Designing a minibinder against the mitochondrial ribosomal protein bL33m

We start with two sequences. The target is the large ribosomal subunit protein bL33m, from Opisthokonta, a component of the mitochondrial ribosome.

Target, bL33m: MFLTTVNLAAKAKSKYILVQLVSAAGTGYTANRVRLRLAEKLVMLKHDPIVNKHVLFHEKKKIRSV

Binder, the 80-residue starting design: SIVEAFIEDSIYQMEEIAGPDSPNGRVVRRHVADFRGKPRTPRPFIDMLDGLLAEVDPDDEMLVLFIRSAREQAEEELQQ

Folding the sequences together gives this model.
């Protein structure tokens, strides 16, 4: 039980992931969001301060999980 | 500025993650309120994040993950 209990706690804590969203304006500007690991990849309208416009941000990669 | 936009977005996300009526939500809002009187630059922001990490209930895994990520990013800005 002792190793299994620790491993289950670790898996329960990793149900969230931190993801990088990248501006579709091609500016290289990024923003981070937390989502459930099993949720669909994020797409959202967000302000890009480099072009000073609201543009689509697309999920690029997982940064880390808990 | 880009740094100010990062700080504002990070604050917005921390409040969303913690939720308005949770114990951690109250902690986040208190620290954010204290921060509003300070420059929106990396050092005061890192200090706020350190205070949050010391006080929030760490069982809120999503909040802790986000705070640590934001702190890492703010540290990179300090070294610019």
């Amino acid at each position: 039980m002792f190793l299994t209990t620790v491993n289950l706690a670790a898996k329960a804590k990793s149900k969230y992931i931190l993801v990088q969203l990248v501006s579709a304006a091609g500016t290289g500007y990024t923003a981070n969001r937390v989502r459930l690991r099993l949720a669909e990849k994020l797409v959202m309208l967000k302000h890009d301060p480099i072009v000073n416009k609201h543009v689509l941000f697309h999920e690029k990669k997982k940064i880390r999980s808990v | 500025s880009i740094v100010e936009a990062f700080i504002e977005d990070s604050i917005y996300q921390m409040e969303e993650i913690a939720g308005p009526d949770s114990p951690n939500g109250r902690v986040v809002r208190r620290h954010v309120a204290d921060f509003r009187g300070k420059p929106r630059t990396p050092r005061p922001f890192i200090d706020m994040l350190d205070g949050l990490l010391a006080e929030v209930d760490p069982d809120d895994e999503m909040l802790v993950l986000f705070i640590r990520s934001a702190r890492e990013q703010a540290e990179e800005e300090l070294q610019q």

The site on the target is mostly strand: Tyr16 to Leu18, Ala31 to Val34, Lys46, and Ile63 to Val66. Loops add Tyr29, Pro49 and Ile50. So there are greasy patches, with basic side chains such as Arg33, Lys46 and Arg64 close by. The binder is a small helical protein, and the model does not settle on a placement for the starting version. All the structures and all the outcomes here are computed; nothing has been measured at the bench. Each variant is compared with the running best, meaning the best design so far.

1. The first variant is Asp9Arg, on the binder's helix 1. It is a predicted loss, and the running best stays as it is. The edit swaps an acid for a base, but neither version has a settled placement on the target. The contacts therefore cannot explain the result.

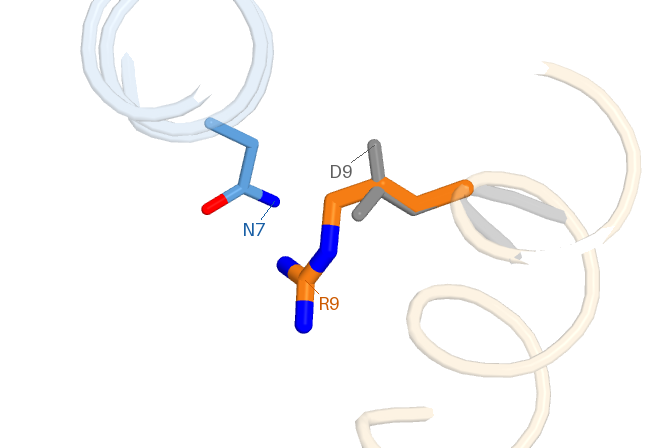
Asp9Arg on the binder, old side chain gray and new one orange, with the old binder laid onto the new pose and target residue Asn7 in blue. Throughout, dashed lines are the polar contacts of just the one model drawn; some don't hold up in repeat predictions, and the text doesn't count them.

2. Next is Met62Ala, on helix 4. This one is a predicted gain, and Ala62 is carried forward. Before the edit, residue 62 has no dependable position against the target; afterwards, the small alanine rests against the target's Tyr16. A plausible reading is that a shorter side chain lets the helix come closer to that aromatic ring.

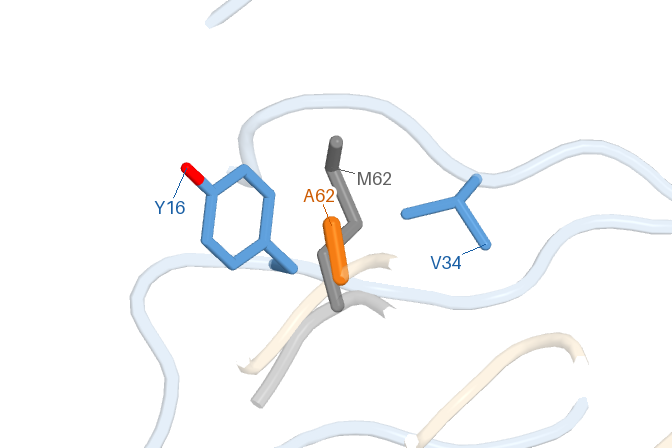
Met62Ala on the binder, with target residues Tyr16 and Val34.

3. Ile17Leu sits on helix 1. The model again gives a predicted gain, and Leu17 joins the running best. The contacts point the other way, though: Ile17 leans on the target's Val34, while Leu17 has no lasting contact with the target. The two side chains are equally greasy and differ only in shape, so the reason for the gain stays open.

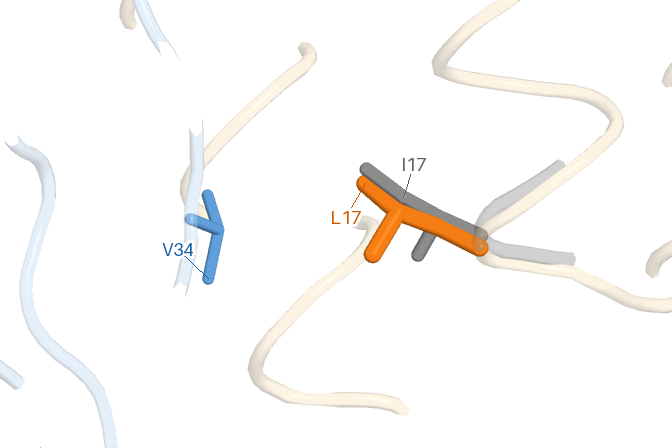
Ile17Leu on the binder, with target residue Val34.

4. In Phe66Glu, helix 4 trades an aromatic ring for a negative charge. The result is a large predicted loss, and Phe66 stays. Phe66 lies against Val34 of the target; with Glu66 the placement is no longer settled. A likely reason is that a charged group is a poor partner for a greasy valine.

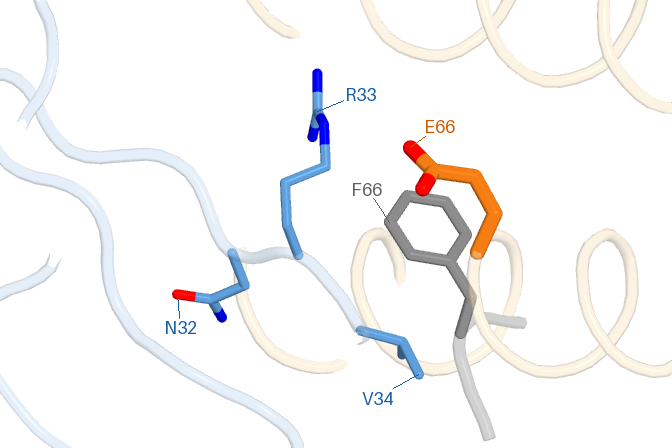
Phe66Glu on the binder, with target residues Asn32, Arg33 and Val34.

5. This variant makes two edits on helix 4, Leu65Ile + Gln73Trp. Together they bring a predicted loss, and neither is kept. Leu65 covers the target's Tyr16, Ile17, Leu18, Val34, Arg64 and Val66, whereas Ile65 reaches only Tyr16 and Val66. Gln73 grazes Asn32, and Trp73 holds nothing steadily. Binder Glu61 gains a hydrogen bond to Ser14, but Ile2 lets go of Pro49 and Asp9 of Lys46. The shrunken contact at 65 may matter, yet the pair cannot be separated.

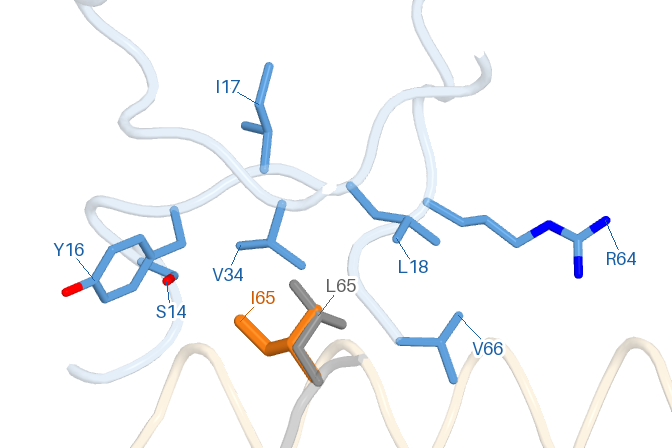
Leu65Ile + Gln73Trp on the binder, with target residues Ser14, Tyr16, Ile17, Leu18, Val34, Arg64 and Val66 around position 65.

6. Ala5Phe puts a large ring on helix 1. It is a large predicted loss, so Ala5 remains. Oddly, the contacts grow: Ala5 touches only Pro49 of the target, while Phe5 also meets Tyr29 and His47, and Leu17 now reaches Val34. Against that, Asp9 loses Lys46. Perhaps the added bulk disturbs the fit, but the contact list alone does not account for so large a drop.

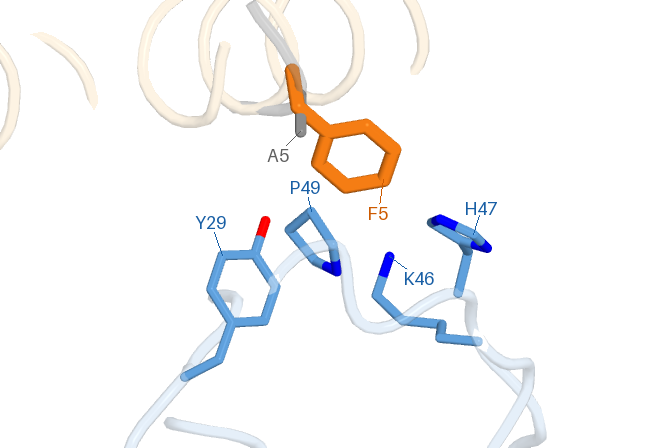
Ala5Phe on the binder, with target residues Tyr29, Lys46, His47 and Pro49.

7. Ser69Leu is on helix 4. The model returns a large predicted loss, and Ser69 is retained. The serine sits against the target's Leu18 and hydrogen-bonds to Asn32; with leucine, no dependable placement survives. The longer side chain may simply be too big for the space here.

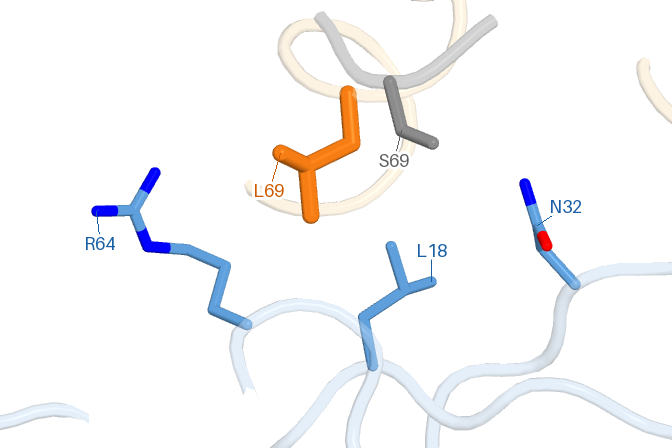
Ser69Leu on the binder, with target residues Leu18, Asn32 and Arg64.

8. Ile2Val trims one carbon near the start of helix 1. There is no real predicted change, and the running best keeps Ile2. The isoleucine rests on the target's Pro49, the valine on Tyr29 instead. Both are greasy side chains touching a greasy part of the surface, which fits the even result.

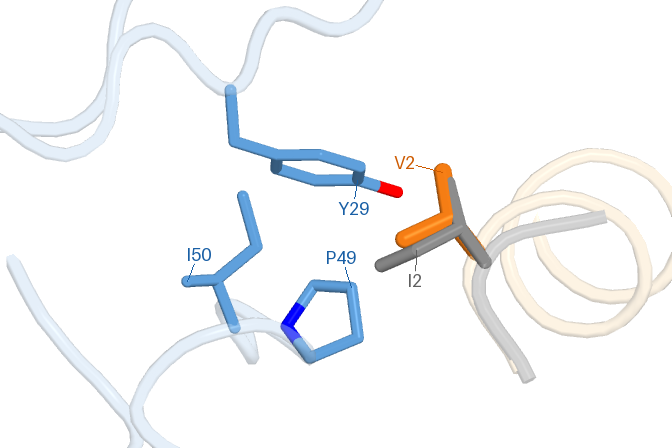
Ile2Val on the binder, with target residues Tyr29, Pro49 and Ile50.

9. Leu65Phe returns to position 65 on helix 4. It is a large predicted loss, and Leu65 stays. The leucine's broad contact, from Tyr16 through Val34 to Val66 of the target, gives way to a placement the model does not trust. Phenylalanine is greasy too, so the likelier problem is its bulky, rigid ring.

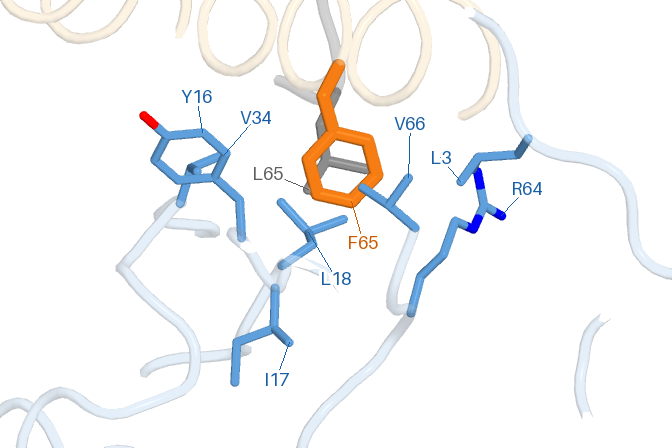
Leu65Phe on the binder, with target residues Leu3, Tyr16, Ile17, Leu18, Val34, Arg64 and Val66.

10. Leu65Met is at the same position. Here the model shows a large predicted gain, and Met65 enters the running best. It keeps all six of leucine's target partners and adds Ser65. Elsewhere, Leu17 now meets Val34 and Glu61 moves from Tyr16 to Val66, while Asp9 loses Lys46 and Ser69 loosens from Leu18. A long, flexible, greasy side chain plausibly follows this surface better than a branched or ringed one.

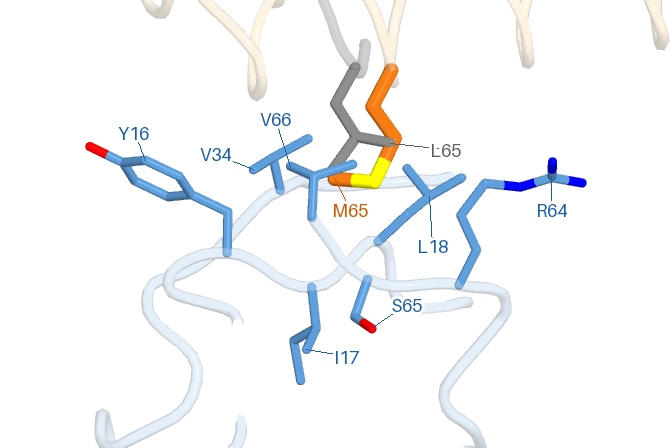
Leu65Met on the binder, with target residues Tyr16, Ile17, Leu18, Val34, Arg64, Ser65 and Val66.

11. Two neighbors on helix 4 change at once: Arg68Glu + Ser69Val. The pair is a predicted gain, and both edits are carried forward. Arg68 has no lasting target contact, and Glu68 just grazes Arg64. Ser69 only brushes Leu18 and Asn32, while Val69 sits firmly against Leu18, Ile63 and Arg64. Ile2 also reaches Tyr29, Phe66 reaches Leu18, and Gln73 hydrogen-bonds to Asn32. Valine's greasy surface suits Leu18 and Ile63, and an acid near Arg64 is favorable in charge, but the credit cannot be divided.

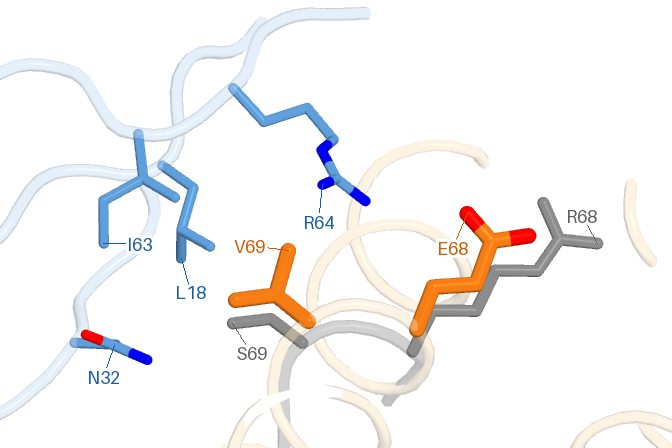
Arg68Glu + Ser69Val on the binder, with target residues Leu18, Asn32, Ile63 and Arg64.

12. Phe66Tyr adds a hydroxyl to the ring on helix 4. The prediction hardly moves, and Phe66 stays. Both rings lie against the target's Leu18, Asn32 and Val34, and Gln13 picks up a hydrogen bond to Arg33. With the aromatic contact intact, the extra polar group appears to be tolerated.

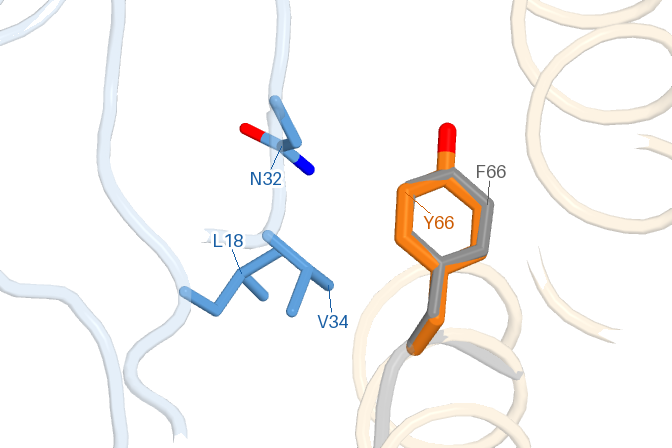
Phe66Tyr on the binder, with target residues Leu18, Asn32 and Val34.

13. Arg43Glu reverses a charge on helix 3. The outcome is level with the running best, which keeps Arg43. Neither side chain has a lasting contact with the target, so an even result is unsurprising.

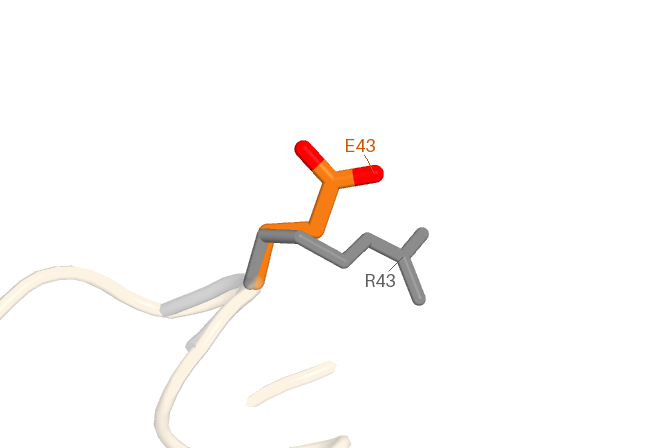
Arg43Glu on the binder, with no target residue close enough to be drawn.

14. Ala70Glu, on helix 4, also comes out about even, and Ala70 is kept. The alanine has no steady target partner, whereas Glu70 forms a hydrogen bond to Asn32. One more polar contact does not register as a predicted gain.

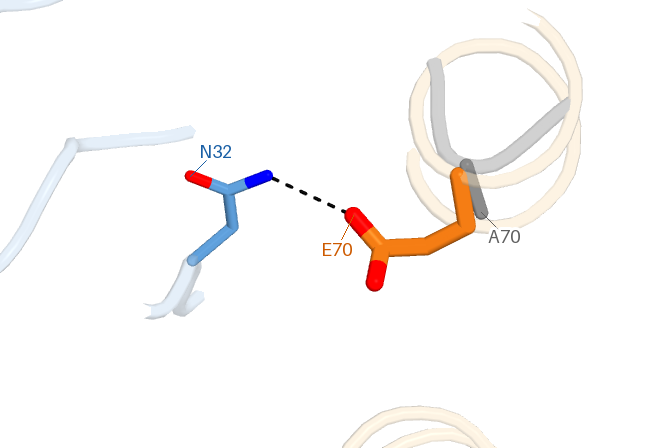
Ala70Glu on the binder, with target residue Asn32.

15. Val27Ile adds one carbon on helix 2. It brings no meaningful predicted change, and Val27 remains. Neither version has a steady contact with the target, and the edit is a small one between two greasy side chains.

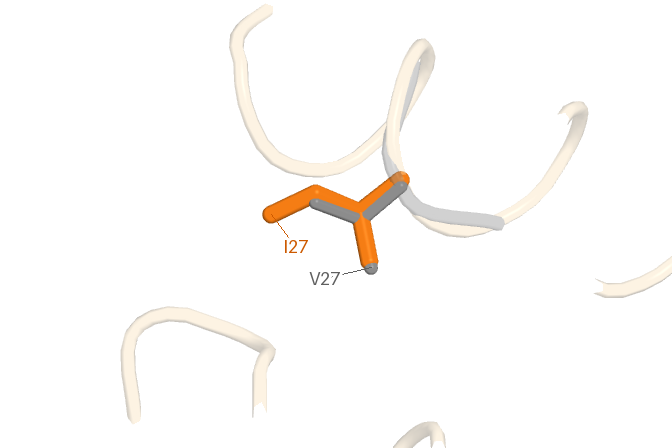
Val27Ile on the binder, with no target residue close enough to be drawn.

16. Leu17Phe revisits helix 1. This is a predicted loss, and Leu17 holds its place. Both side chains lie against the target's Val34, so the contacts themselves do not show what goes wrong. The larger aromatic ring may be a poorer fit.

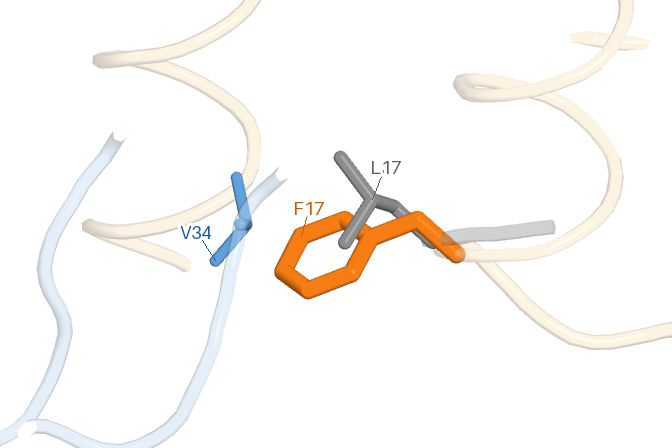
Leu17Phe on the binder, with target residue Val34.

17. Gln73Lys is on helix 4. The two versions are predicted to be about equal, and Gln73 stays. The glutamine's hydrogen bond to Asn32 disappears, Lys73 merely brushes Thr30, and Val69 loses Ile63. That the outcome holds steady suggests the Asn32 hydrogen bond carries little weight.

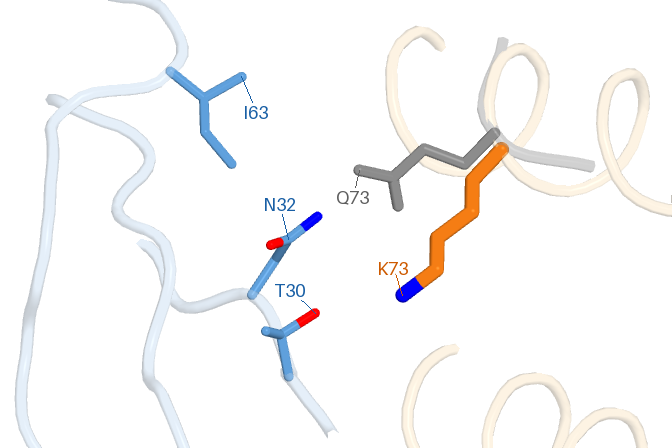
Gln73Lys on the binder, with target residues Thr30, Asn32 and Ile63.

18. Pro42Leu is on helix 3. Again there is no clear predicted change, and Pro42 is kept. Neither residue has a lasting target contact; the only shift is that Ile2, far along the chain, loses Tyr29.

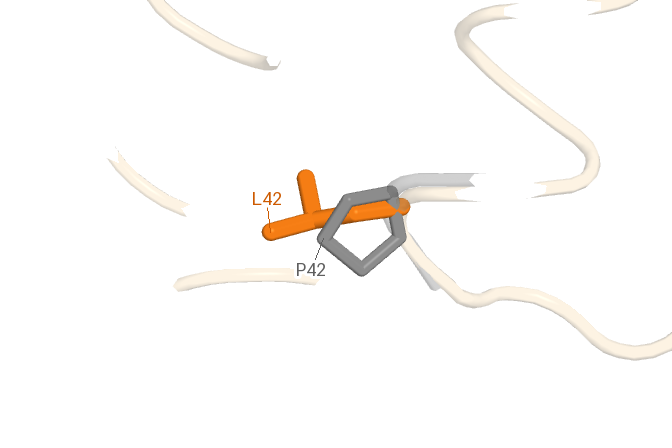
Pro42Leu on the binder, with no target residue close enough to be drawn.

19. Gln13Asp puts an acid on helix 1. It is a predicted loss, and the running best keeps Gln13. The glutamine rests against the target's Arg33; Asp13 forms a salt bridge with it, as does Glu16. But Asp9 gives up its salt bridges with Arg33 and Lys46, taking a hydrogen bond to Tyr29 instead, and Met65 loses Val34. Perhaps the acids now compete for one arginine, leaving Lys46 unpaired.

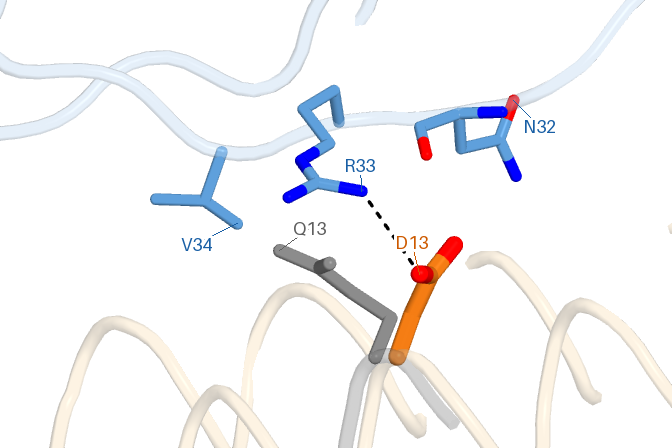
Gln13Asp on the binder, with target residues Asn32, Arg33 and Val34.

The overall best is therefore the design carrying Ile17Leu, Met62Ala, Leu65Met, Arg68Glu and Ser69Val. It is a large predicted gain over the start, and its modelled interface is confident.

Final binder: SIVEAFIEDSIYQMEELAGPDSPNGRVVRRHVADFRGKPRTPRPFIDMLDGLLAEVDPDDEALVMFIEVAREQAEEELQQ

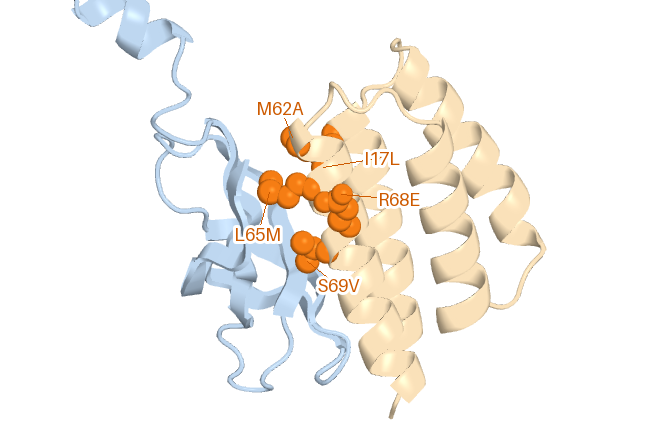
The whole final complex, with the target pale blue, the binder pale orange, and the side chains that differ from the start as orange spheres.

So what does this target want from a binder? The predictions favor two helices, 1 and 4, sharing the work. On helix 4, position 65 is the center: it wants a long, flexible, greasy side chain, with methionine ahead of leucine and phenylalanine strongly disfavored. Isoleucine also looks poor there, though it was tried only alongside Gln73Trp. Position 66 wants an aromatic ring, with or without a hydroxyl, and not an acid. Position 62 favors small alanine over methionine. Position 69 seems to suit a compact greasy valine, though that edit came with Arg68Glu, and leucine fares badly in an earlier background. Glu72, never varied, pairs with the target's Arg64.

On helix 1, position 2 accepts isoleucine or valine against the loop residues, and position 5 should stay small beside Pro49. Position 17 favors leucine over both isoleucine and phenylalanine. Asp9 bridges Arg33 and Lys46 in the final model, and the one test of a base there is unfavorable, though made before any placement was settled. Position 13 prefers neutral glutamine to another acid.

The things to avoid, then, are charge against the greasy strands, bulky rings where the fit is close, and extra acids crowding Arg33. Edits at positions 27, 42 and 43, away from the target, change little, and a new hydrogen bond to Asn32 earns little by itself. The predictions reward greasy side chains of the right size and shape more than a longer list of contacts.